# Side-chain substitutions in a minibinder against a Corynebacterium regulator

The surface under study lies on a putative transcriptional regulator from Corynebacterium. It comprises the N-terminal strand and a neighbouring patch of loop and helix, with hydrophobic side chains bordered by charged ones. All structures and binding outcomes here are computed, and none is measured.

Target sequence, possibly one domain of the protein: MLLVIDPANTKPIYQQIIDQVVIRIAEGSLKTGDHLPVAKDLAAALGINRNTVLQAYRHLRDSGVIELRRSRGAIVLAPQTPNATVPASVEKLIDALTTACNDHAISAETVINELRKRGLT

Starting minibinder, 65 residues: SLEELVEEARRVIREAFKSGRPITVVIMVDPSGGPPKFFSLKADPSSTEEELLKQLEEQVEKLQQ

A model of the two together, with the target as the first chain:
Amino acid sequence: MLLVIDPANTKPIYQQIIDQVVIRIAEGSLKTGDHLPVAKDLAAALGINRNTVLQAYRHLRDSGVIELRRSRGAIVLAPQTPNATVPASVEKLIDALTTACNDHAISAETVINELRKRGLT
Amino acid sequence: SLEELVEEARRVIREAFKSGRPITVVIMVDPSGGPPKFFSLKADPSSTEEELLKQLEEQVEKLQQ
């Protein structure tokens, strides 16, 4: 798994951690039963406050994405349903959107934010 | 795969230097069921793209031992 933190981003660091864990689970690079580092160790690697990592981990726990283990960090719980596939008609729209966004150098983050503005939850 | 992670890390590092943003990259390898092995790289003005890419390769080699 790759985690990229940009302190100059307008998004708070704890939100950057949350969003990237969720994306990596969706991509399949982070799987059920995989471990995230103990919050202390991740905070040291990132050069940030431990409470920032704990804030992200608690949010993921509360969302049912991870289990928090005092001595072993976080364990991915996400019951990924790879069979939760989109209908073919929706899939074609997503493909077209992805192609257009790549052509115009529009980031996935921008697309997700625009979709949420339009009522996609 | 580790090769896909390394390629993604290279792209992120190159983009950070192109944009001039100081980012921290953490690469985590979970050898299934154990504590993850990981390292961090910081793209900042005190380093060059070439130096950081070389550090990435060195750290990846250490993880494979």
């Amino acid at each position: 798994m790759l985690l990229v933190i940009d302190p100059a981003n307008t998004k708070p660091i704890y939100q950057q951690i949350i969003d990237q864990v969720v994306i990596r689970i969706a991509e399949g690079s982070l799987k059920t039963g995989d471990h995230l580092p103990v919050a202390k160790d991740l905070a040291a690697a990132l050069g940030i406050n431990r409470n920032t990592v704990l804030q992200a981990y608690r949010h993921l726990r509360d969302s049912g994405v991870i289990e928090l283990r005092r001595s072993r960090g976080a364990i991915v719980l996400a019951p990924q349903t790879p069979n939760a596939t989109v209908p073919a008609s929706v899939e074609k729209l997503i493909d077209a959107l992805t192609t257009a966004c790549n052509d115009h150098a529009i980031s996935a983050e921008t697309v997700i934010n625009e979709l949420r503005k339009r009522g996609l939850t | 795969s580790l090769e896909e992670l390394v390629e993604e890390a290279r792209r992120v590092i190159r983009e950070a230097f192109k944009s001039g943003r100081p980012i921290t990259v953490v690469i985590m390898v979970d050898p299934s069921g154990g504590p993850p092995k990981f390292f961090s790289l910081k793209a900042d003005p005190s380093s060059t793209e070439e130096e950081l890419l070389k550090q990435l390769e060195e750290q990846v080699e250490k993880l494979q031992q």

The binder's first strand pairs with the target's N-terminal strand: binder T24, V26 and M28 form backbone hydrogen bonds with target I5, L3 and M1, respectively. The binder's first helix lies over target M1, L2 and V4, while its second strand and the preceding loop cover target H35 to P37, D41 and A45. Salt bridges join binder E8 to target R24 and binder R21 to target D6.

Each step makes substitutions in the incumbent, the best binder so far, and is compared with it.

## Step 1: I27F and G34T

Following I27F and G34T, the binder is predicted to bind more weakly. In the first strand, isoleucine rests against target L2, whereas phenylalanine only grazes target M1 and L2. The loop threonine loses glycine's faint contact with target H35, and binder P36 leaves target L36. The aromatic ring may fit poorly, though either substitution could be responsible. Both are discarded.

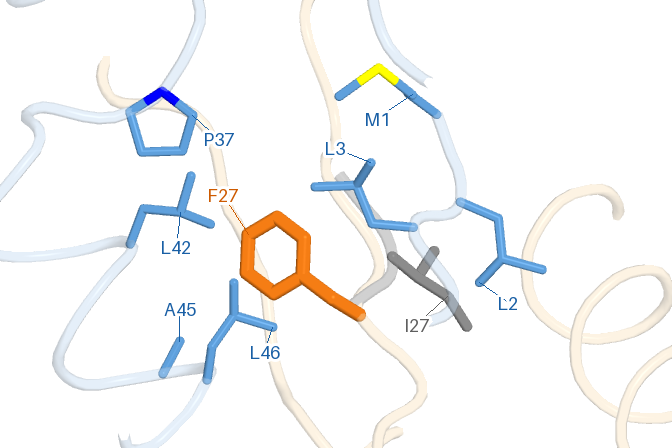
I27F near target M1 and L2, with the old side chain gray, the new one orange and target residues blue. The close-ups each come from a single predicted structure, whose polar contacts are dashed; a bond that most other predictions lack is treated as absent in the text.

## Step 2: D30V and G33N

The loop substitutions D30V and G33N give a binder predicted to be about as tight as the incumbent. Aspartate has no stable partner, while valine reaches target L30, D34 and H35. However, N33 loses glycine's light touch on target H35, and binder P36 again leaves target L36. Gains and losses may cancel, and the incumbent stays.

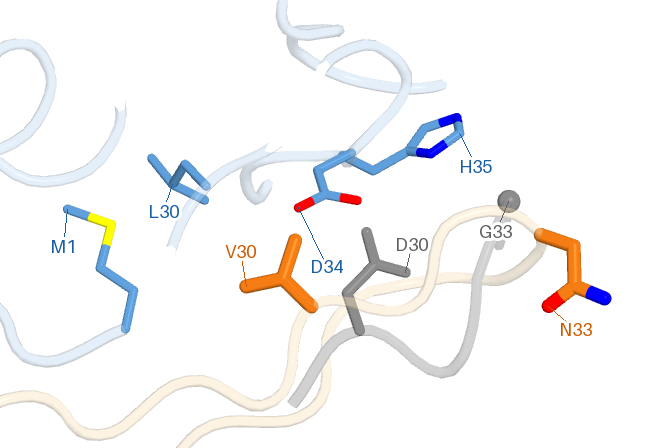
D30V and G33N beside target L30, D34 and H35.

## Step 3: D30N

With D30N alone, modelled binding rises. Unlike aspartate, asparagine settles against target D34 and hydrogen-bonds to the backbone of target H35. The two side chains are similar in shape, but the amide is neutral and can donate a hydrogen bond, which plausibly suits a site beside an acidic residue. D30N is carried forward.

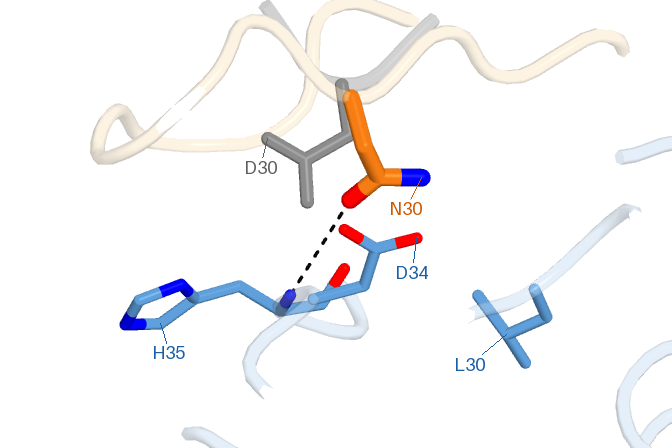
D30N with target L30, D34 and H35.

## Step 4: M28L and N30Y

After M28L and N30Y, predicted binding is weaker. At the end of the first strand, leucine keeps methionine's contacts with target M1 and P37 but loses target L36. Tyrosine retains the hydrogen bond to target H35 and adds packing on target L30 and H35, while binder P36 slips off target P37. A larger footprint at position 30 does not guarantee a better design, and neither substitution is kept.

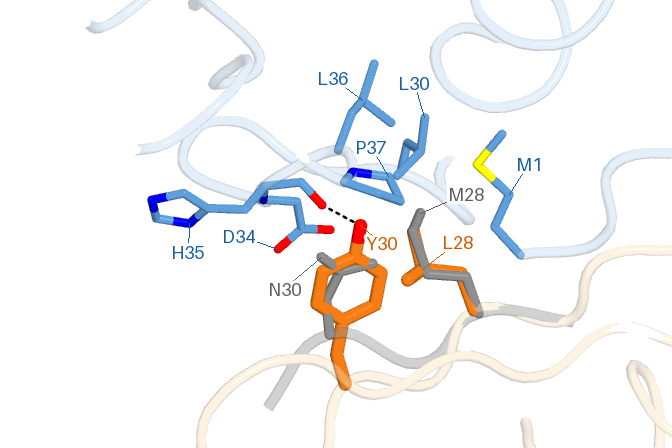
M28L and N30Y among target M1, L30, D34, H35, L36 and P37.

## Step 5: P36V and S40A

P36V with S40A yields a binder predicted to be tighter than the incumbent. In the loop, valine covers target H35 and P37, as proline does. In the second strand, alanine still touches target A45 but gives up serine's hydrogen bond to its backbone. Binder M28 trades target L36 for target L3 and L42, so improved hydrophobic seating may explain the gain. Both substitutions are carried forward, with the credit undivided.

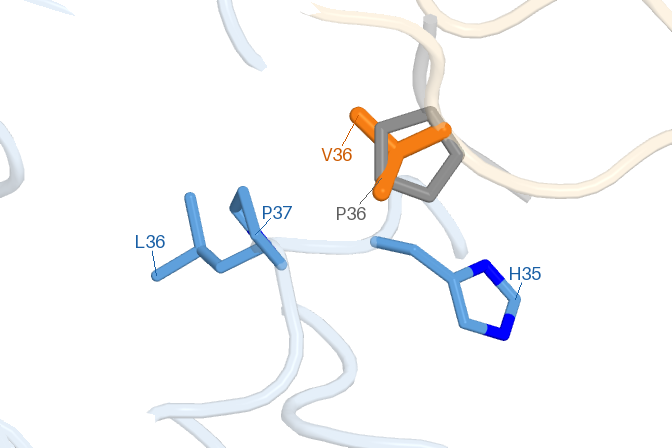
P36V beside target H35, L36 and P37.

## Step 6: V25T and F38E

On introducing V25T and F38E, modelled binding drops sharply. Threonine keeps valine's contact with target L2. In the second strand, phenylalanine spans target P37, D41 and A45, but glutamate packs only on P37 and brings a negative charge close to D41. Lost packing and repulsion are likely causes, although burying a polar threonine could contribute. The pair is dropped.

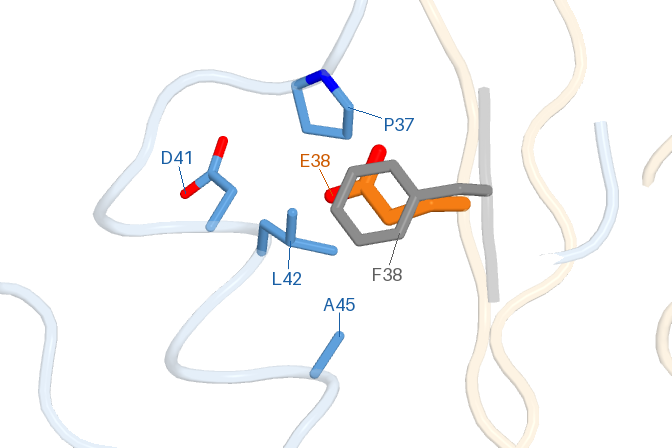
F38E facing target P37, D41, L42 and A45.

## Step 7: F38Y

Following F38Y, the binder is expected to bind about as strongly as before. Tyrosine preserves the packing on target P37 and A45 but loses target D41, and binder M28 loses target L42. The aromatic ring seems to be what matters, with the hydroxyl offering no evident advantage. Phenylalanine stays.

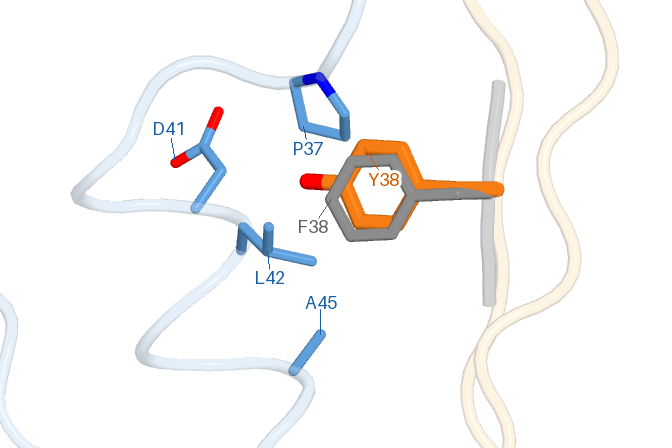
F38Y over target P37, D41, L42 and A45.

## Step 8: I23A and V25M

I23A and V25M, both in the first strand, make a looser binder in the prediction. Isoleucine lies against target V4 and D6, whereas alanine merely brushes target V4 and I5. Methionine adds target V4 to valine's contact with target L2, but this apparently fails to replace the lost bulk, or brings a cost of its own. The incumbent stands.

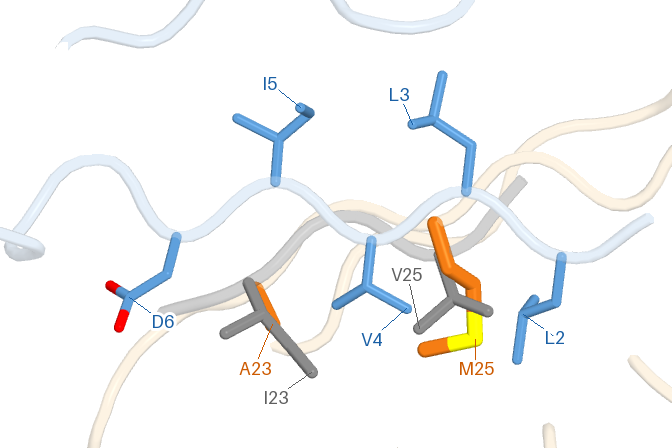
V25M and I23A along the target stretch from L2 to D6.

## Step 9: E8Y and A40E

With E8Y and A40E, predicted binding falls steeply, and no reliable bound arrangement emerges. Tyrosine cannot form the salt bridge that the helix residue E8 makes with target R24. Glutamate puts bulk and charge where alanine meets target A45. Either could be damaging, but there are no trustworthy new contacts to inspect. Both are discarded.

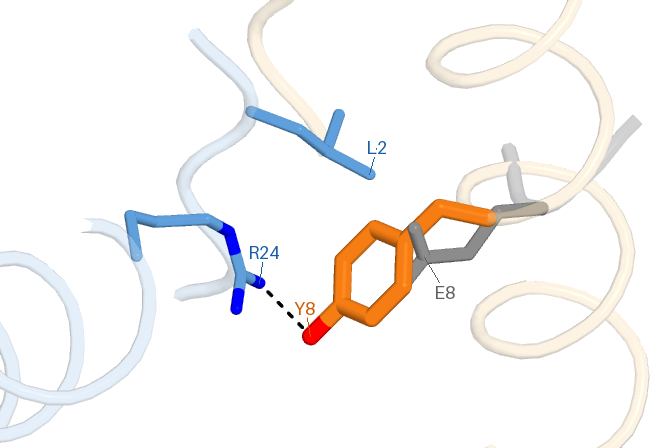
E8Y with target L2 and R24.

## Step 10: P22Y and A40G

After P22Y and A40G, computed binding is roughly unchanged. Loop position 22 only skims target I5, D6 and P7 with either side chain. Glycine gives up most of alanine's contact with target A45, while binder V26 picks up that residue, perhaps compensating. The incumbent is retained.

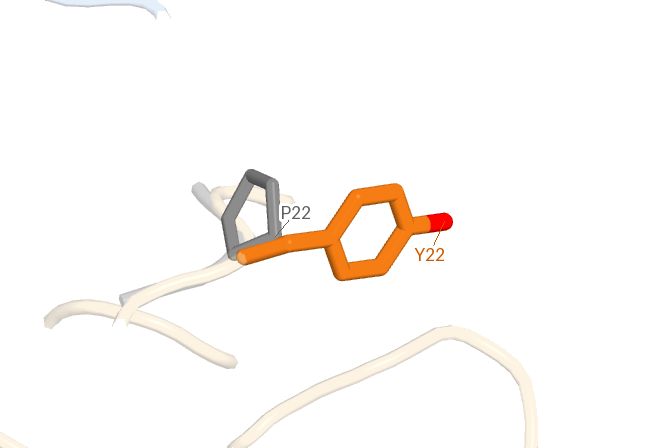
P22Y, with no target residue close enough to be drawn.

## Step 11: V26Q and M28I

V26Q with M28I produces a far looser binder, according to the model. The backbone pairing survives, but glutamine loses valine's contact with target L42, keeping target L46. Isoleucine keeps target P37 while losing methionine's packing on target M1, L3 and L42. A polar amide among leucines is plausibly costly, though this step cannot separate the substitutions. Neither is kept.

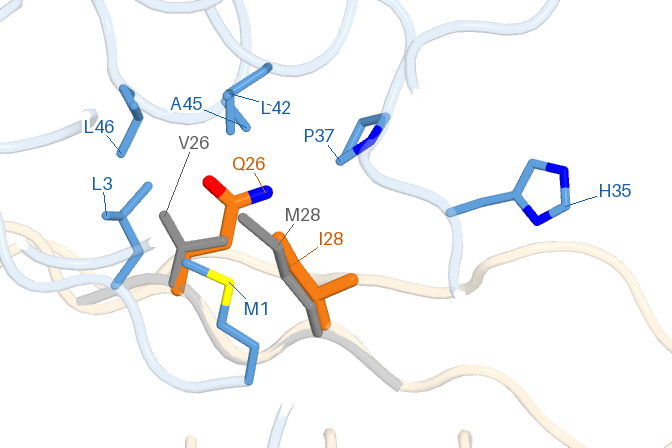
V26Q and M28I near target M1, L3, P37, L42 and L46.

## Step 12: L5T and V26A

On making L5T and V26A, modelled binding rises. In the first helix, threonine keeps target L2 but lets go of target M1. Alanine retains the backbone bond to target L3 while losing valine's packing on target L42 and L46. Binder F38 now reaches target L42, though binder V25 and I27 loosen from target L2. Smaller side chains may let the surfaces settle differently, but the contacts do not readily explain the gain. Both are carried forward.

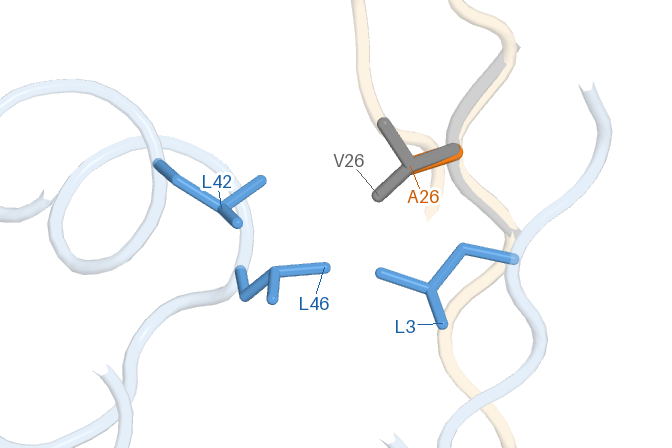
V26A opposite target L3, L42 and L46.

## Step 13: I27E

Following I27E, the binder is predicted to bind much more weakly, and the model cannot place it with confidence. In the incumbent, isoleucine makes only glancing contact with target M1 and L2, so lost packing alone seems an insufficient explanation. A charge here may be poorly solvated or may destabilize the binder's own fold. Isoleucine stays.

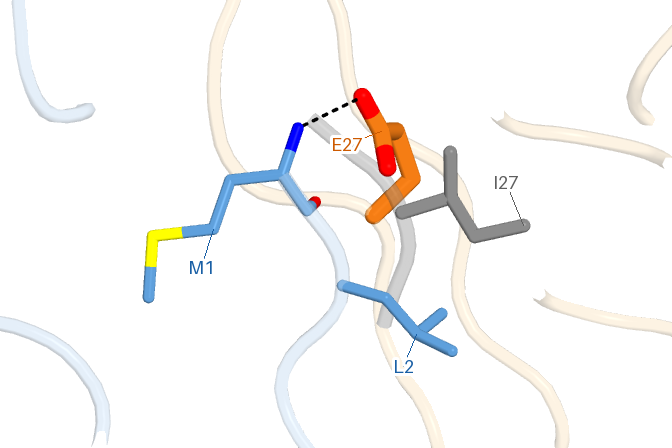
I27E next to target M1 and L2.

## Step 14: A26F and F38Y

A26F and F38Y give a binder predicted to match the incumbent, more or less. Where alanine offers only its backbone bond, F26 also reaches target M1, L3, L42, A45 and L46. Meanwhile, Y38 loses target D41 and L42, binder M28 shifts off target L3 and L42, and binder E8 approaches the like-charged target E27. The new ring seems largely to take over surface its neighbours already covered. The incumbent remains.

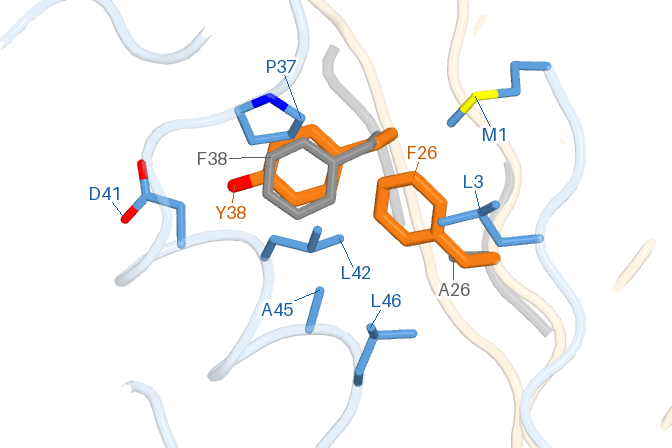
A26F and F38Y against target L3, P37, D41, L42, A45 and L46.

## Step 15: F17V and M28I

With F17V and M28I, predicted binding rises. Helix position 17 has no lasting target contact before or after, so any effect there is probably indirect. I28 keeps the backbone bond to target M1 and packs on target M1 and P37, giving up target L3 and L42; binder A40 gains target L46. Isoleucine's preference for strands may help, but its contribution is not isolated. Both are carried forward. The result also suggests that V26Q was the main problem in step 11, although the background differs.

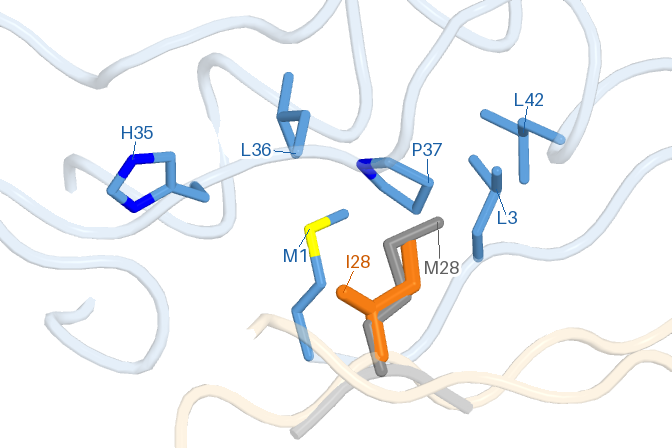
M28I among target M1, L3, P37 and L42.

## Step 16: A26P

After A26P, the binder is expected to bind far more weakly. Proline adds packing on target L3, L42 and L46, and a backbone bond to target L3 persists. However, binder V36 loses target P37, and binder A40 loses target A45 and L46. Proline lacks a backbone NH and restricts backbone angles, so it probably distorts the paired strand. Alanine stays.

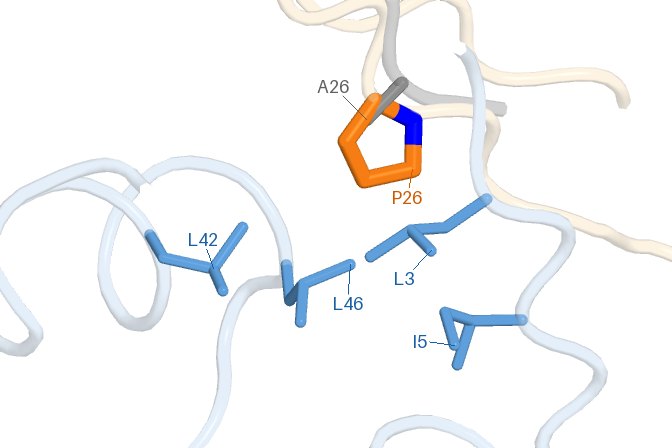
A26P beside target L3, I5, L42 and L46.

## Step 17: A9L and F38A

A9L with F38A gives a much looser binder in the prediction. In the first helix, leucine turns a faint contact with target L2 into firm packing. A38, however, scarcely reaches target P37 and A45, and loses target D41 and L42. Binder N30 also loses its hold on target D34 and H35, and binder I23 leaves target V4. As in step 6, removing the ring is the likely cause, though neither step isolates it. Both are discarded.

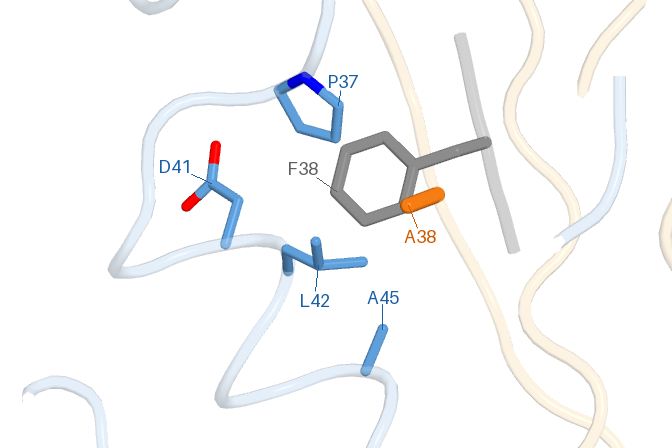
F38A facing target P37, D41, L42 and A45.

## The overall best design

The best design comes from step 15 and carries L5T, F17V, V26A, M28I, D30N, P36V and S40A. It is predicted to bind far better than the starting design, with a confidently modelled interface.

Final sequence: SLEETVEEARRVIREAVKSGRPITVAIIVNPSGGPVKFFALKADPSSTEEELLKQLEEQVEKLQQ

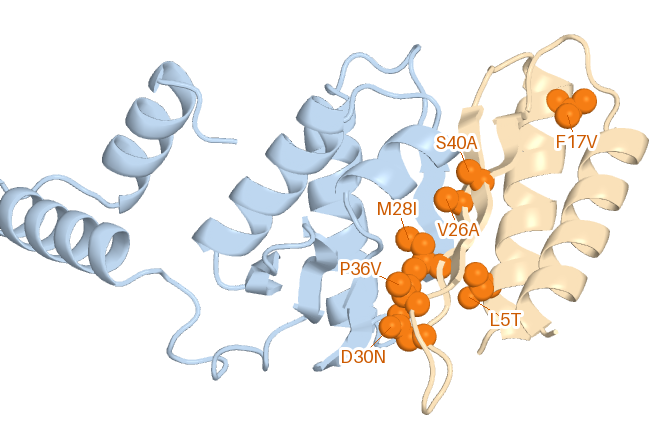
The final complex, with the target pale blue, the binder pale orange and side chains that differ from the start as orange spheres.

## What this target wants from a binder

The predictions favor a strand whose positions 24, 26 and 28 pair with target I5, L3 and M1. Binder I23 and V12 cover target V4, T5 covers target L2, and I28 packs on target M1 and P37. Position 26 accommodates nonpolar side chains from alanine to phenylalanine, and isoleucine is the best residue tried at 27. The best design also preserves the salt bridges from binder E8 and R21 to target R24 and D6.

Over the adjoining patch, the predictions favor an aromatic ring at binder position 38, with phenylalanine covering target P37, D41, L42 and A45. They also favor a small residue at 40 against target A45, and asparagine at 30 to hydrogen-bond with the backbone of target H35. Binder V36 supplies nonpolar cover for target H35 and P37.

The clearest things to avoid are proline at binder position 26 and glutamate at 27, each severely harmful to predicted binding on its own. Paired substitutions also argue against glutamine at 26, glutamate at 38 or 40, tyrosine at 8, and trimming 23 or 38 to alanine. Throughout, the predictions favor an undisturbed strand and compatible chemistry over simply adding contacts.